The target is a DUF1033 family protein from Sporosarcina: MYEVIYMKADYEPWWMFEGWEEMVRLRQSFEELEEAIAFANSIMDEMRGCFSKEKTRKEAFTAFWNPGESTYCDGCDDDMQLYHGVFMLHDKKPFCFVKEK

The starting binder is a 126-residue nanobody (VHH): EVQLVESGGGLVQPGGSLRLSCAASGRSLGIIGMAWYRQAPGKGRELVAGIITKDYTAYADSVKGRFTISRDNAKNTLYLQMNSLRPEDTAVYYCAAGSYFGNYLNLFRPESYDYWGQGTLVTVSS

The predicted pose of the binder on its target:
């Protein structure tokens, strides 16, 4: 079971802080890896049209952002940069499908 | 928040074409589901087409092969190209955008959409 995850949070997706599941905006399951990769790449291609910054870590997680897109954090009393994260799970674990640059 | 403004409606003869636009303004949308819905007088609102990406779209059976949904992320604009129009396509067309989709099938559910435009009237009549 492969799952493609899109999440929006005030931290990059590779941290996977406790509660990250609550930040998920899209979660689509696939039985075939090729279909999951095609879906993930389609989402990332759309992100590249919207966001000026992109970073991949651990060959598994990609973050997209525009500097200054932020949300107010009451606990921090500060604005926090928003990140749009894309990654894949295989059997509930991060799956390496992206080469780092 | 997000504001959606439709344009491009009007009067057209059967067999004609129209292109609807929906300008989105406000905060960056990122990857979210967007859709066109329509409502004819005395009827419920129904899905016309939905989009997550250019490769992942959905269409109502009644418009397949005639209508094309697309999105220009650089301009934050959603489009609906309507060809081979029929009198039964007469309706107010609404742009919708959603902030959360648990799966692809949620494009078909109006409850998935948090933001709605005010609509643009399309009349197909001889």
């Amino acid at each position: 079971m492969y799952e493609v995850i899109y999440m929006k949070a005030d931290y990059e997706p590779w941290w996977m802080f406790e509660g990250w599941e609550e930040m998920v905006r899209l979660r689509q399951s696939f039985e075939e890896l090729e279909e999951a990769i095609a879906f993930a790449n389609s989402i990332m291609d759309e992100m590249r049209g919207c966001f000026s910054k992109e970073k991949t870590r651990k060959e598994a997680f990609t973050a997209f952002w525009n500097p200054g897109e932020s949300t107010y954090c009451d606990g921090c009393d500060d604005d926090m940069q928003l990140y749009h994260g894309v990654f894949m799970l295989h059997d509930k674990k991060p799956f390496c499908f992206v080469k780092e640059k | 928040e997000v504001q959606l403004v439709e344009s491009g409606g009007g009067l057209v003869q059967p067999g004609g074409s129209l292109r609807l636009s929906c300008a989105a303004s406000g905060r960056s949308l990122g990857i979210i589901g967007m859709a066109w819905y329509r409502q004819a007088p005395g009827k419920g609102r129904e899905l016309v087409a939905g989009i997550i990406t250019k490769d992942y779209t959905a269409y109502a059976d009644s418009v397949k092969g005639r209508f094309t949904i697309s999105r220009d992320n650089a301009k934050n604009t959603l489009y609906l190209q309507m060809n081979s129009l029929r009198p039964e396509d007469t309706a107010v067309y609404y742009c919708a955008a959603g902030s959360y989709f648990g799966n692809y099938l949620n494009l078909f559910r109006p409850e998935s959409y948090d933001y709605w435009g005010q609509g643009t009237l399309v009349t197909v009549s001889s």

The site on the target combines a helix carrying F39, S42, I43 and E46 with a strand running from R25 to Q28, plus nearby strand and loop residues. In the starting model, the binder's CDR2 lies against the helix, CDR3 follows the strand, and CDR1 reaches target Y6, E46 and M47.

All structures and binding outcomes here come from computation, not experiment. Numbering is sequential along each chain rather than by an antibody scheme. Each design is built on, and compared with, the best one so far, called the template.

Y100L, in CDR3, ranks lower than the starting template. The tyrosine rests against target V24 and R25 at the start of the strand, and the leucine variant cannot be placed reliably on the target. Leucine is still hydrophobic, so the broad, flat ring may be what suits this surface.

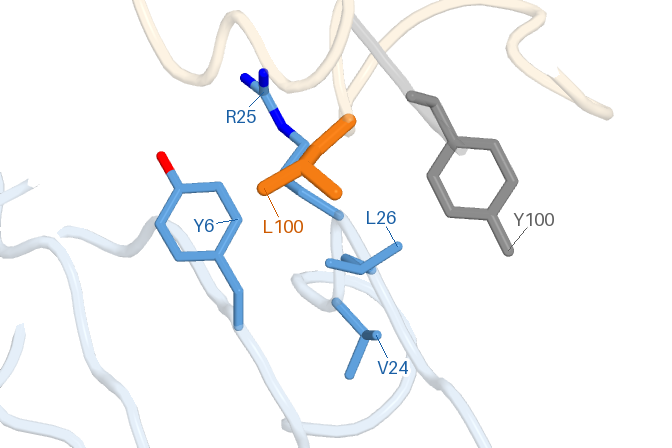
Y100L laid onto the template's pose, with the old side chain in gray, the new one in orange, and target Y6, V24, R25 and L26 in blue. Only one of the repeated predictions is pictured each time, with dashes for its possible hydrogen bonds; the description keeps to bonds found in a majority of the models.

With T53V in CDR2, predicted binding is reduced. T53 hydrogen-bonds to target S42 while fitting against S42, I43 and E46. Valine has nearly the same shape but no hydroxyl, which points to the hydrogen bond as the loss, although the variant's pose is too uncertain to confirm it.

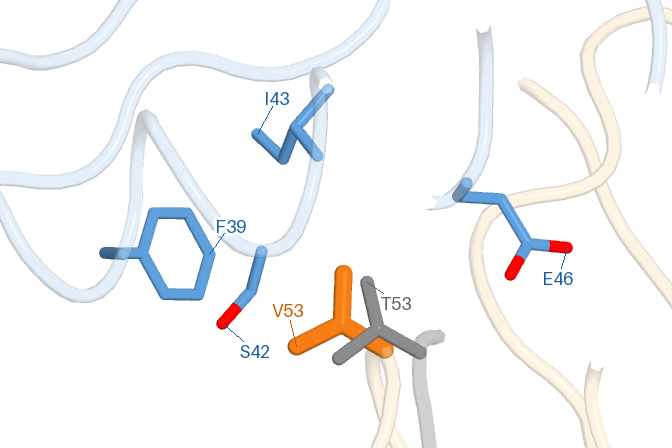
T53V beside target F39, S42, I43 and E46.

The pair T53N/S99T ranks lower, and no dependable complex emerges. Asparagine can hydrogen-bond, but may not reach target S42 with threonine's geometry. Binder S99 holds target R25 through its backbone, which a branched side chain could disturb. The two effects cannot be separated here.

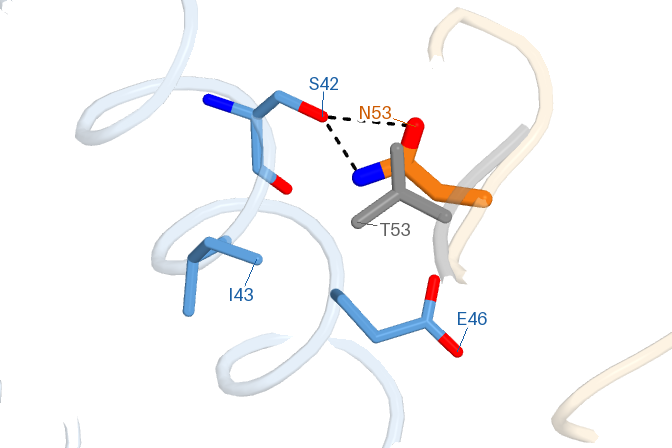
T53N with target S42, I43 and E46.

I31N, in CDR1, makes predicted affinity fall sharply. The isoleucine nestles against target Y6, E46 and M47, whereas the variant has no well-defined pose. A polar amide is probably a poor replacement for hydrocarbon next to an aromatic ring and a methionine.

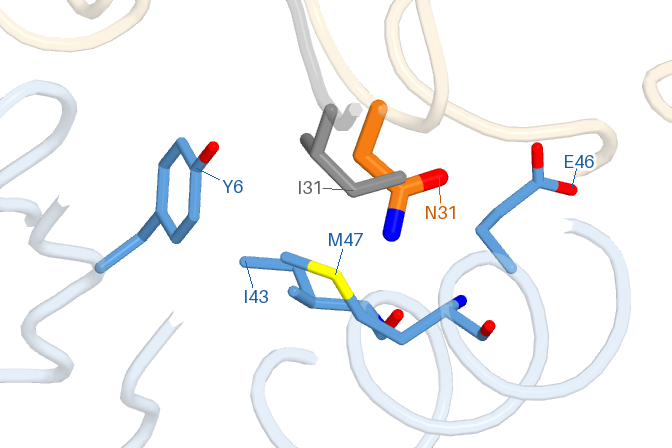
I31N overlaid on the template's pose, near target Y6, I43, E46 and M47.

T53Y ranks far lower. Threonine sits close against the target helix, with its hydroxyl on S42. Tyrosine carries its hydroxyl much farther out on a bulky ring, so crowding is a plausible cause, though there is no trustworthy model of the new contacts.

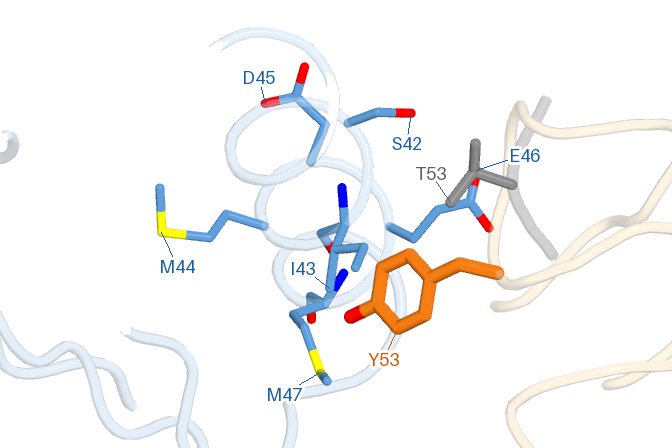
T53Y placed on the template's pose, along target residues S42 to M47.

S99Q leaves predicted binding essentially unchanged, and the template keeps its serine. Both residues make the same backbone hydrogen bond to target R25. A contact made by the main chain can survive a change of side chain, which likely explains the tolerance.

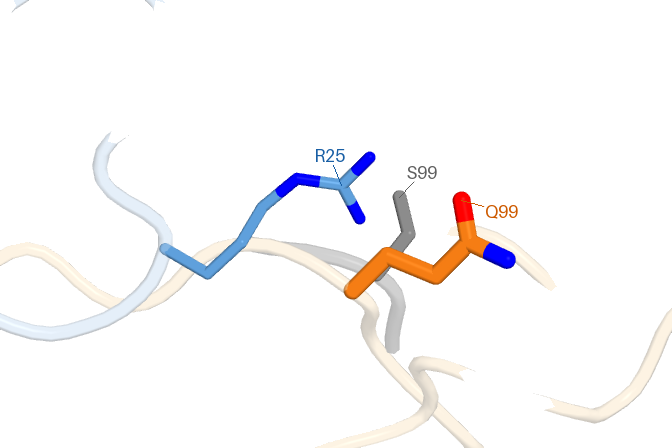
S99Q next to target R25.

Predicted affinity falls with D55T in CDR2. The aspartate touches target S42 and hydrogen-bonds to it, while the variant's placement is uncertain. Threonine's shorter, neutral side chain may be a poorer partner for the serine hydroxyl than a carboxylate.

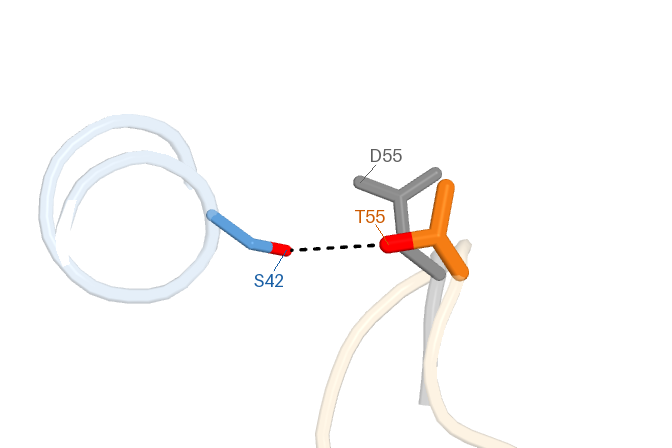
D55T next to target S42.

For D55Y/F101Y, predicted binding is greatly reduced. The first mutation replaces the carboxylate at target S42 with a large ring. The second adds a hydroxyl to a CDR3 residue whose backbone pairs with that of target R25. With two changes and no settled pose, neither can be assigned the loss.

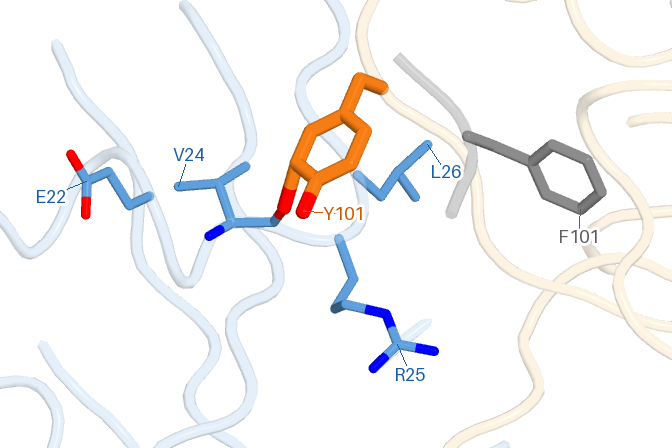
F101Y among target E22, V24, R25 and L26.

S28M, in CDR1, ranks about level with the template and is not kept. Neither residue makes a lasting contact with the target. Elsewhere, binder L29 meets target F51, binder I32 meets target R25, and binder G102 pairs with the backbone of target R27, while binder D55 loses its packing against S42. These shifts bring no clear net gain.

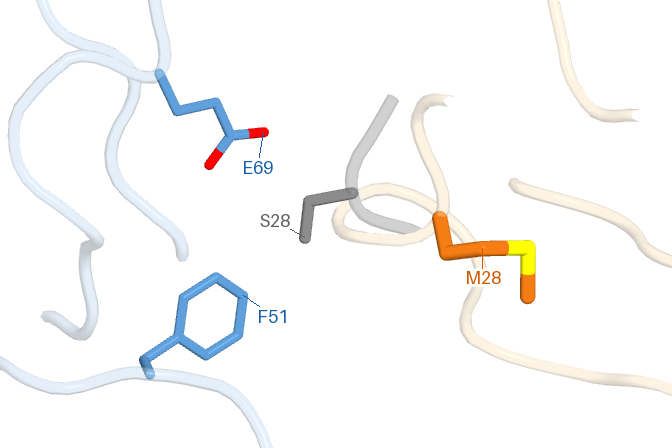
S28M with target F51 and E69.

Y100P ranks far below the template and gives no convincing bound arrangement. Like leucine, proline removes the ring that covers target V24 and R25. It also restricts the backbone between binder S99 and F101, both bonded to R25, which may explain the larger penalty.

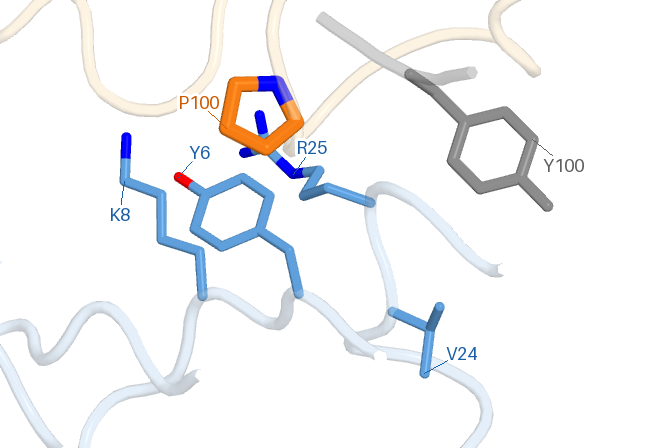
Y100P superimposed on the template's pose, with target Y6, K8, V24 and R25.

D55L reduces predicted binding. Leucine is roughly aspartate's shape, but its side chain cannot hydrogen-bond to target S42. The new contacts are unresolved, yet together with D55T this suggests that the carboxylate itself is useful.

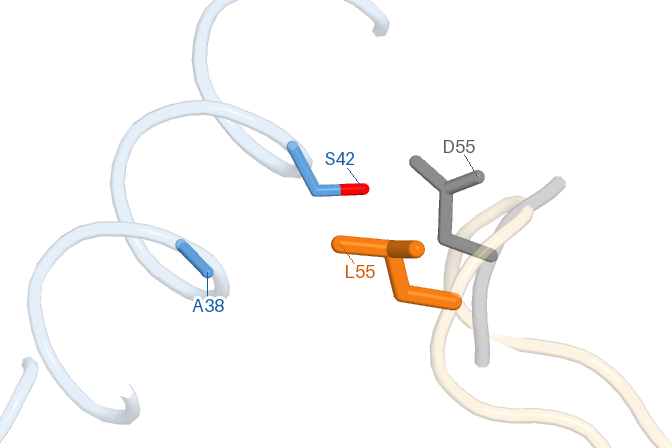
D55L near target A38 and S42.

F101L improves predicted binding and becomes the template. Leucine keeps the backbone bond to target R25 and adds side-chain contact with target L26. Next door, binder G102 now pairs with the backbones of target R25 and R27, although binder D55 loses its packing against S42. The smaller side chain may let CDR3 settle along the strand, much as an extra strand joins a sheet.

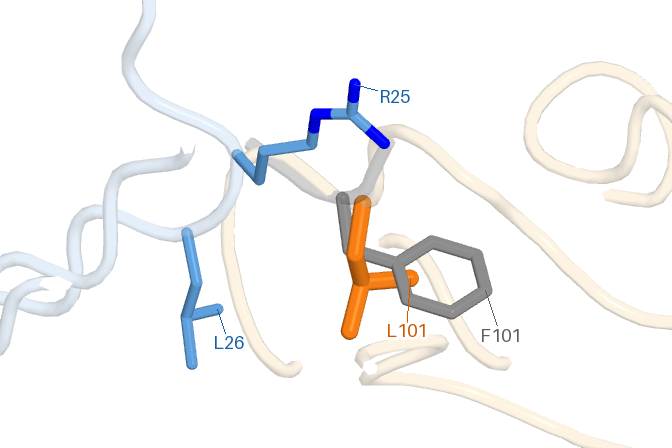
F101L beside target R25 and L26.

L105E, also in CDR3, ranks higher and is carried forward with F101L. Neither leucine nor glutamate touches the target consistently, so the contacts do not explain the gain.

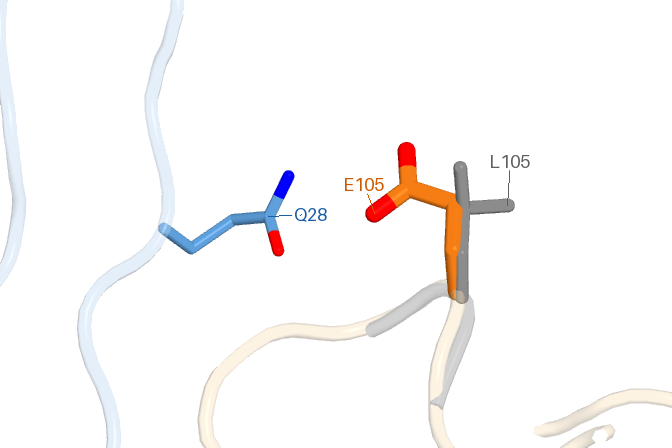
L105E with target Q28.

Predicted affinity rises with L29S/F108R, and both mutations join the template. L29 leans on target F51, whereas serine hydrogen-bonds to target E69 and H84 and, through its backbone, to K8. Binder G30 gains a backbone bond to target R25, and binder I52 shifts from target F39 to L26. The salt bridge from binder R71 to target E46 is lost, as is the contact of binder L101 with L26.

Binder position 108 has no stable target contact before or after. The polar network around S29 is therefore an appealing explanation, but neither mutation is tested alone.

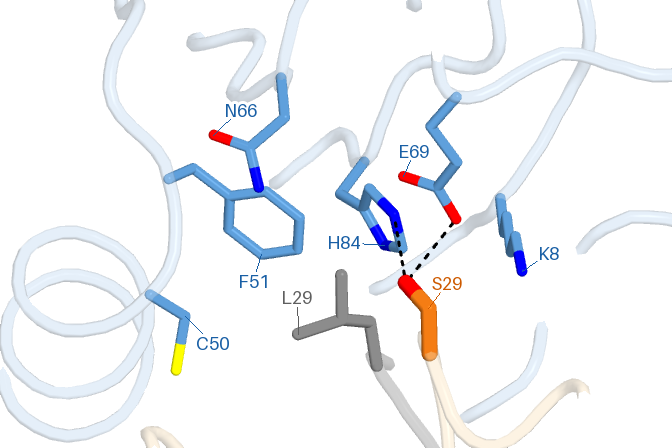
L29S among target K8, C50, F51, N66, E69 and H84.

With Y104P in CDR3, predicted affinity falls steeply. Proline lies against target L26 and Q28, but the backbone hydrogen bond to Q28 disappears, perhaps because proline is rigid and has no amide hydrogen. CDR1 also loses its bonds to target K8, H84 and R25. New contacts from binder S29, S99 and L101 do not appear to compensate.

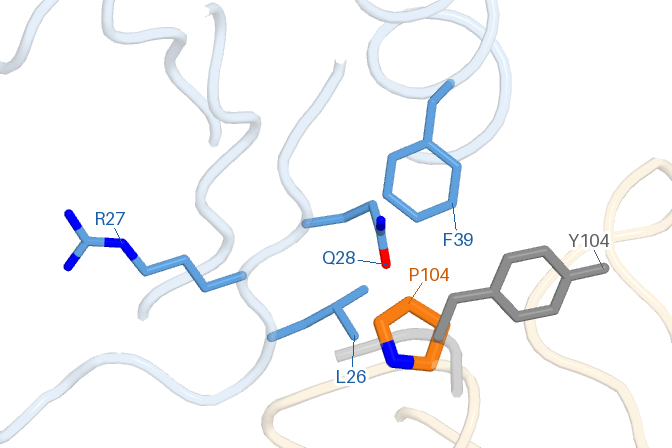
Y104P beside target L26, R27, Q28 and F39.

S29P ranks lower. Proline returns to target F51, as leucine did, and gives up the bonds to K8, E69 and H84. Binder G30, I52 and Y100 lose contact with target R25, L26 and V24 respectively, although binder S99 gains bonds to R25. Since R108 is still present, this supports a role for the serine's polar network, though proline's stiffness could also contribute.

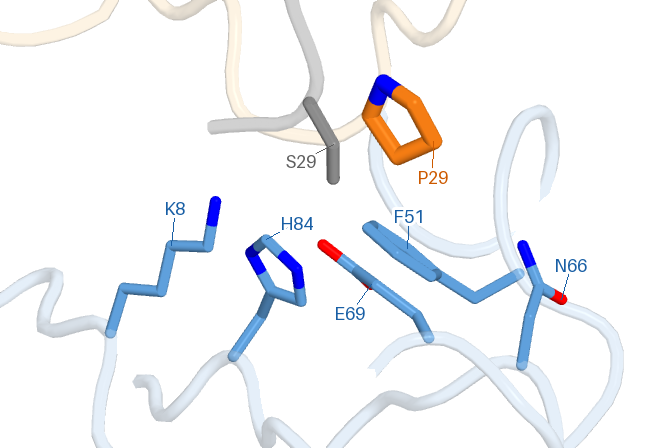
S29P with target K8, F51, N66, E69 and H84.

Y100E leaves predicted binding reduced. Glutamate still touches target R25, but loses V24 and forms no salt bridge with the arginine. Binder S99 regains its backbone bond to R25, while CDR1 loses bonds to target H84 and R25. As with leucine and proline, the missing aromatic surface is a likely cause.

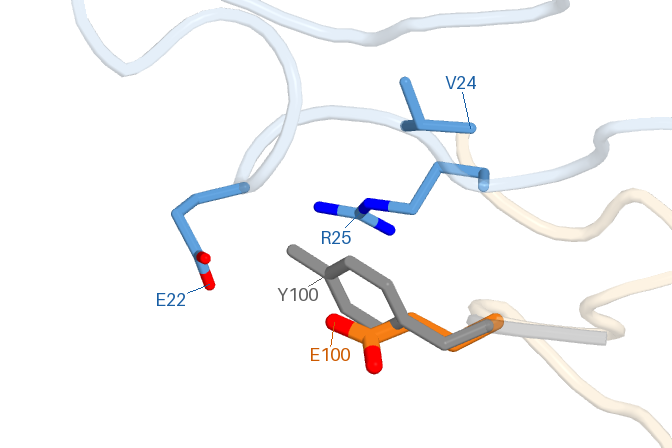
Y100E near target E22, V24 and R25.

The best design overall is L29S/F101L/L105E/F108R, which ranks far higher than the start and has a confidently predicted interface: EVQLVESGGGLVQPGGSLRLSCAASGRSSGIIGMAWYRQAPGKGRELVAGIITKDYTAYADSVKGRFTISRDNAKNTLYLQMNSLRPEDTAVYYCAAGSYLGNYENLRRPESYDYWGQGTLVTVSS

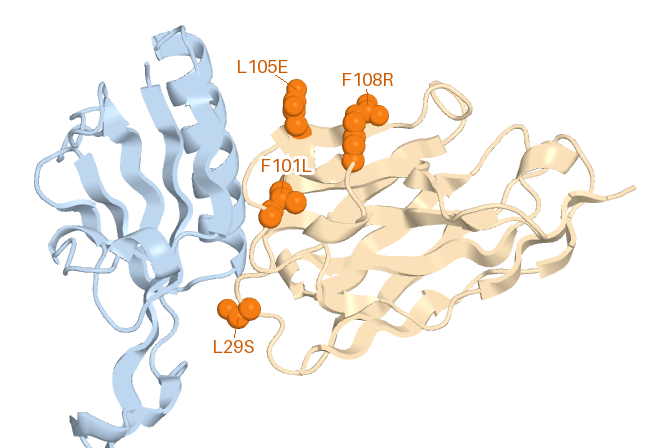
The final complex, with the target in pale blue, the binder in pale orange, and the side chains changed by L29S/F101L/L105E/F108R as orange spheres.

Along the target's R25 to Q28 strand, the predictions favor a CDR3 that hydrogen-bonds through its backbone at binder positions 101, 102 and 104. They prefer leucine to phenylalanine at 101, and tyrosine at 100 to cover target V24 and R25. Glutamate is favored over leucine at binder 105 for reasons the contacts leave open, and 99 accepts serine or glutamine.

On the helix, they favor compact hydrogen-bonding partners for target S42, namely binder T53 and D55. Binder Y56 and N73 also hold this helix in the model, but are never varied. In CDR1, the preferred residue at 29 is a serine reaching target K8, E69 and H84, introduced together with binder R108. Isoleucine is favored over asparagine at binder 31 in the starting design, although in the final model it is I32 that lies against target Y6 and L26.

The changes to avoid, by these predictions, are proline at binder 29, 100 or 104, loss of the ring at 100, extra bulk or a missing hydroxyl at 53, and loss of the carboxylate at 55.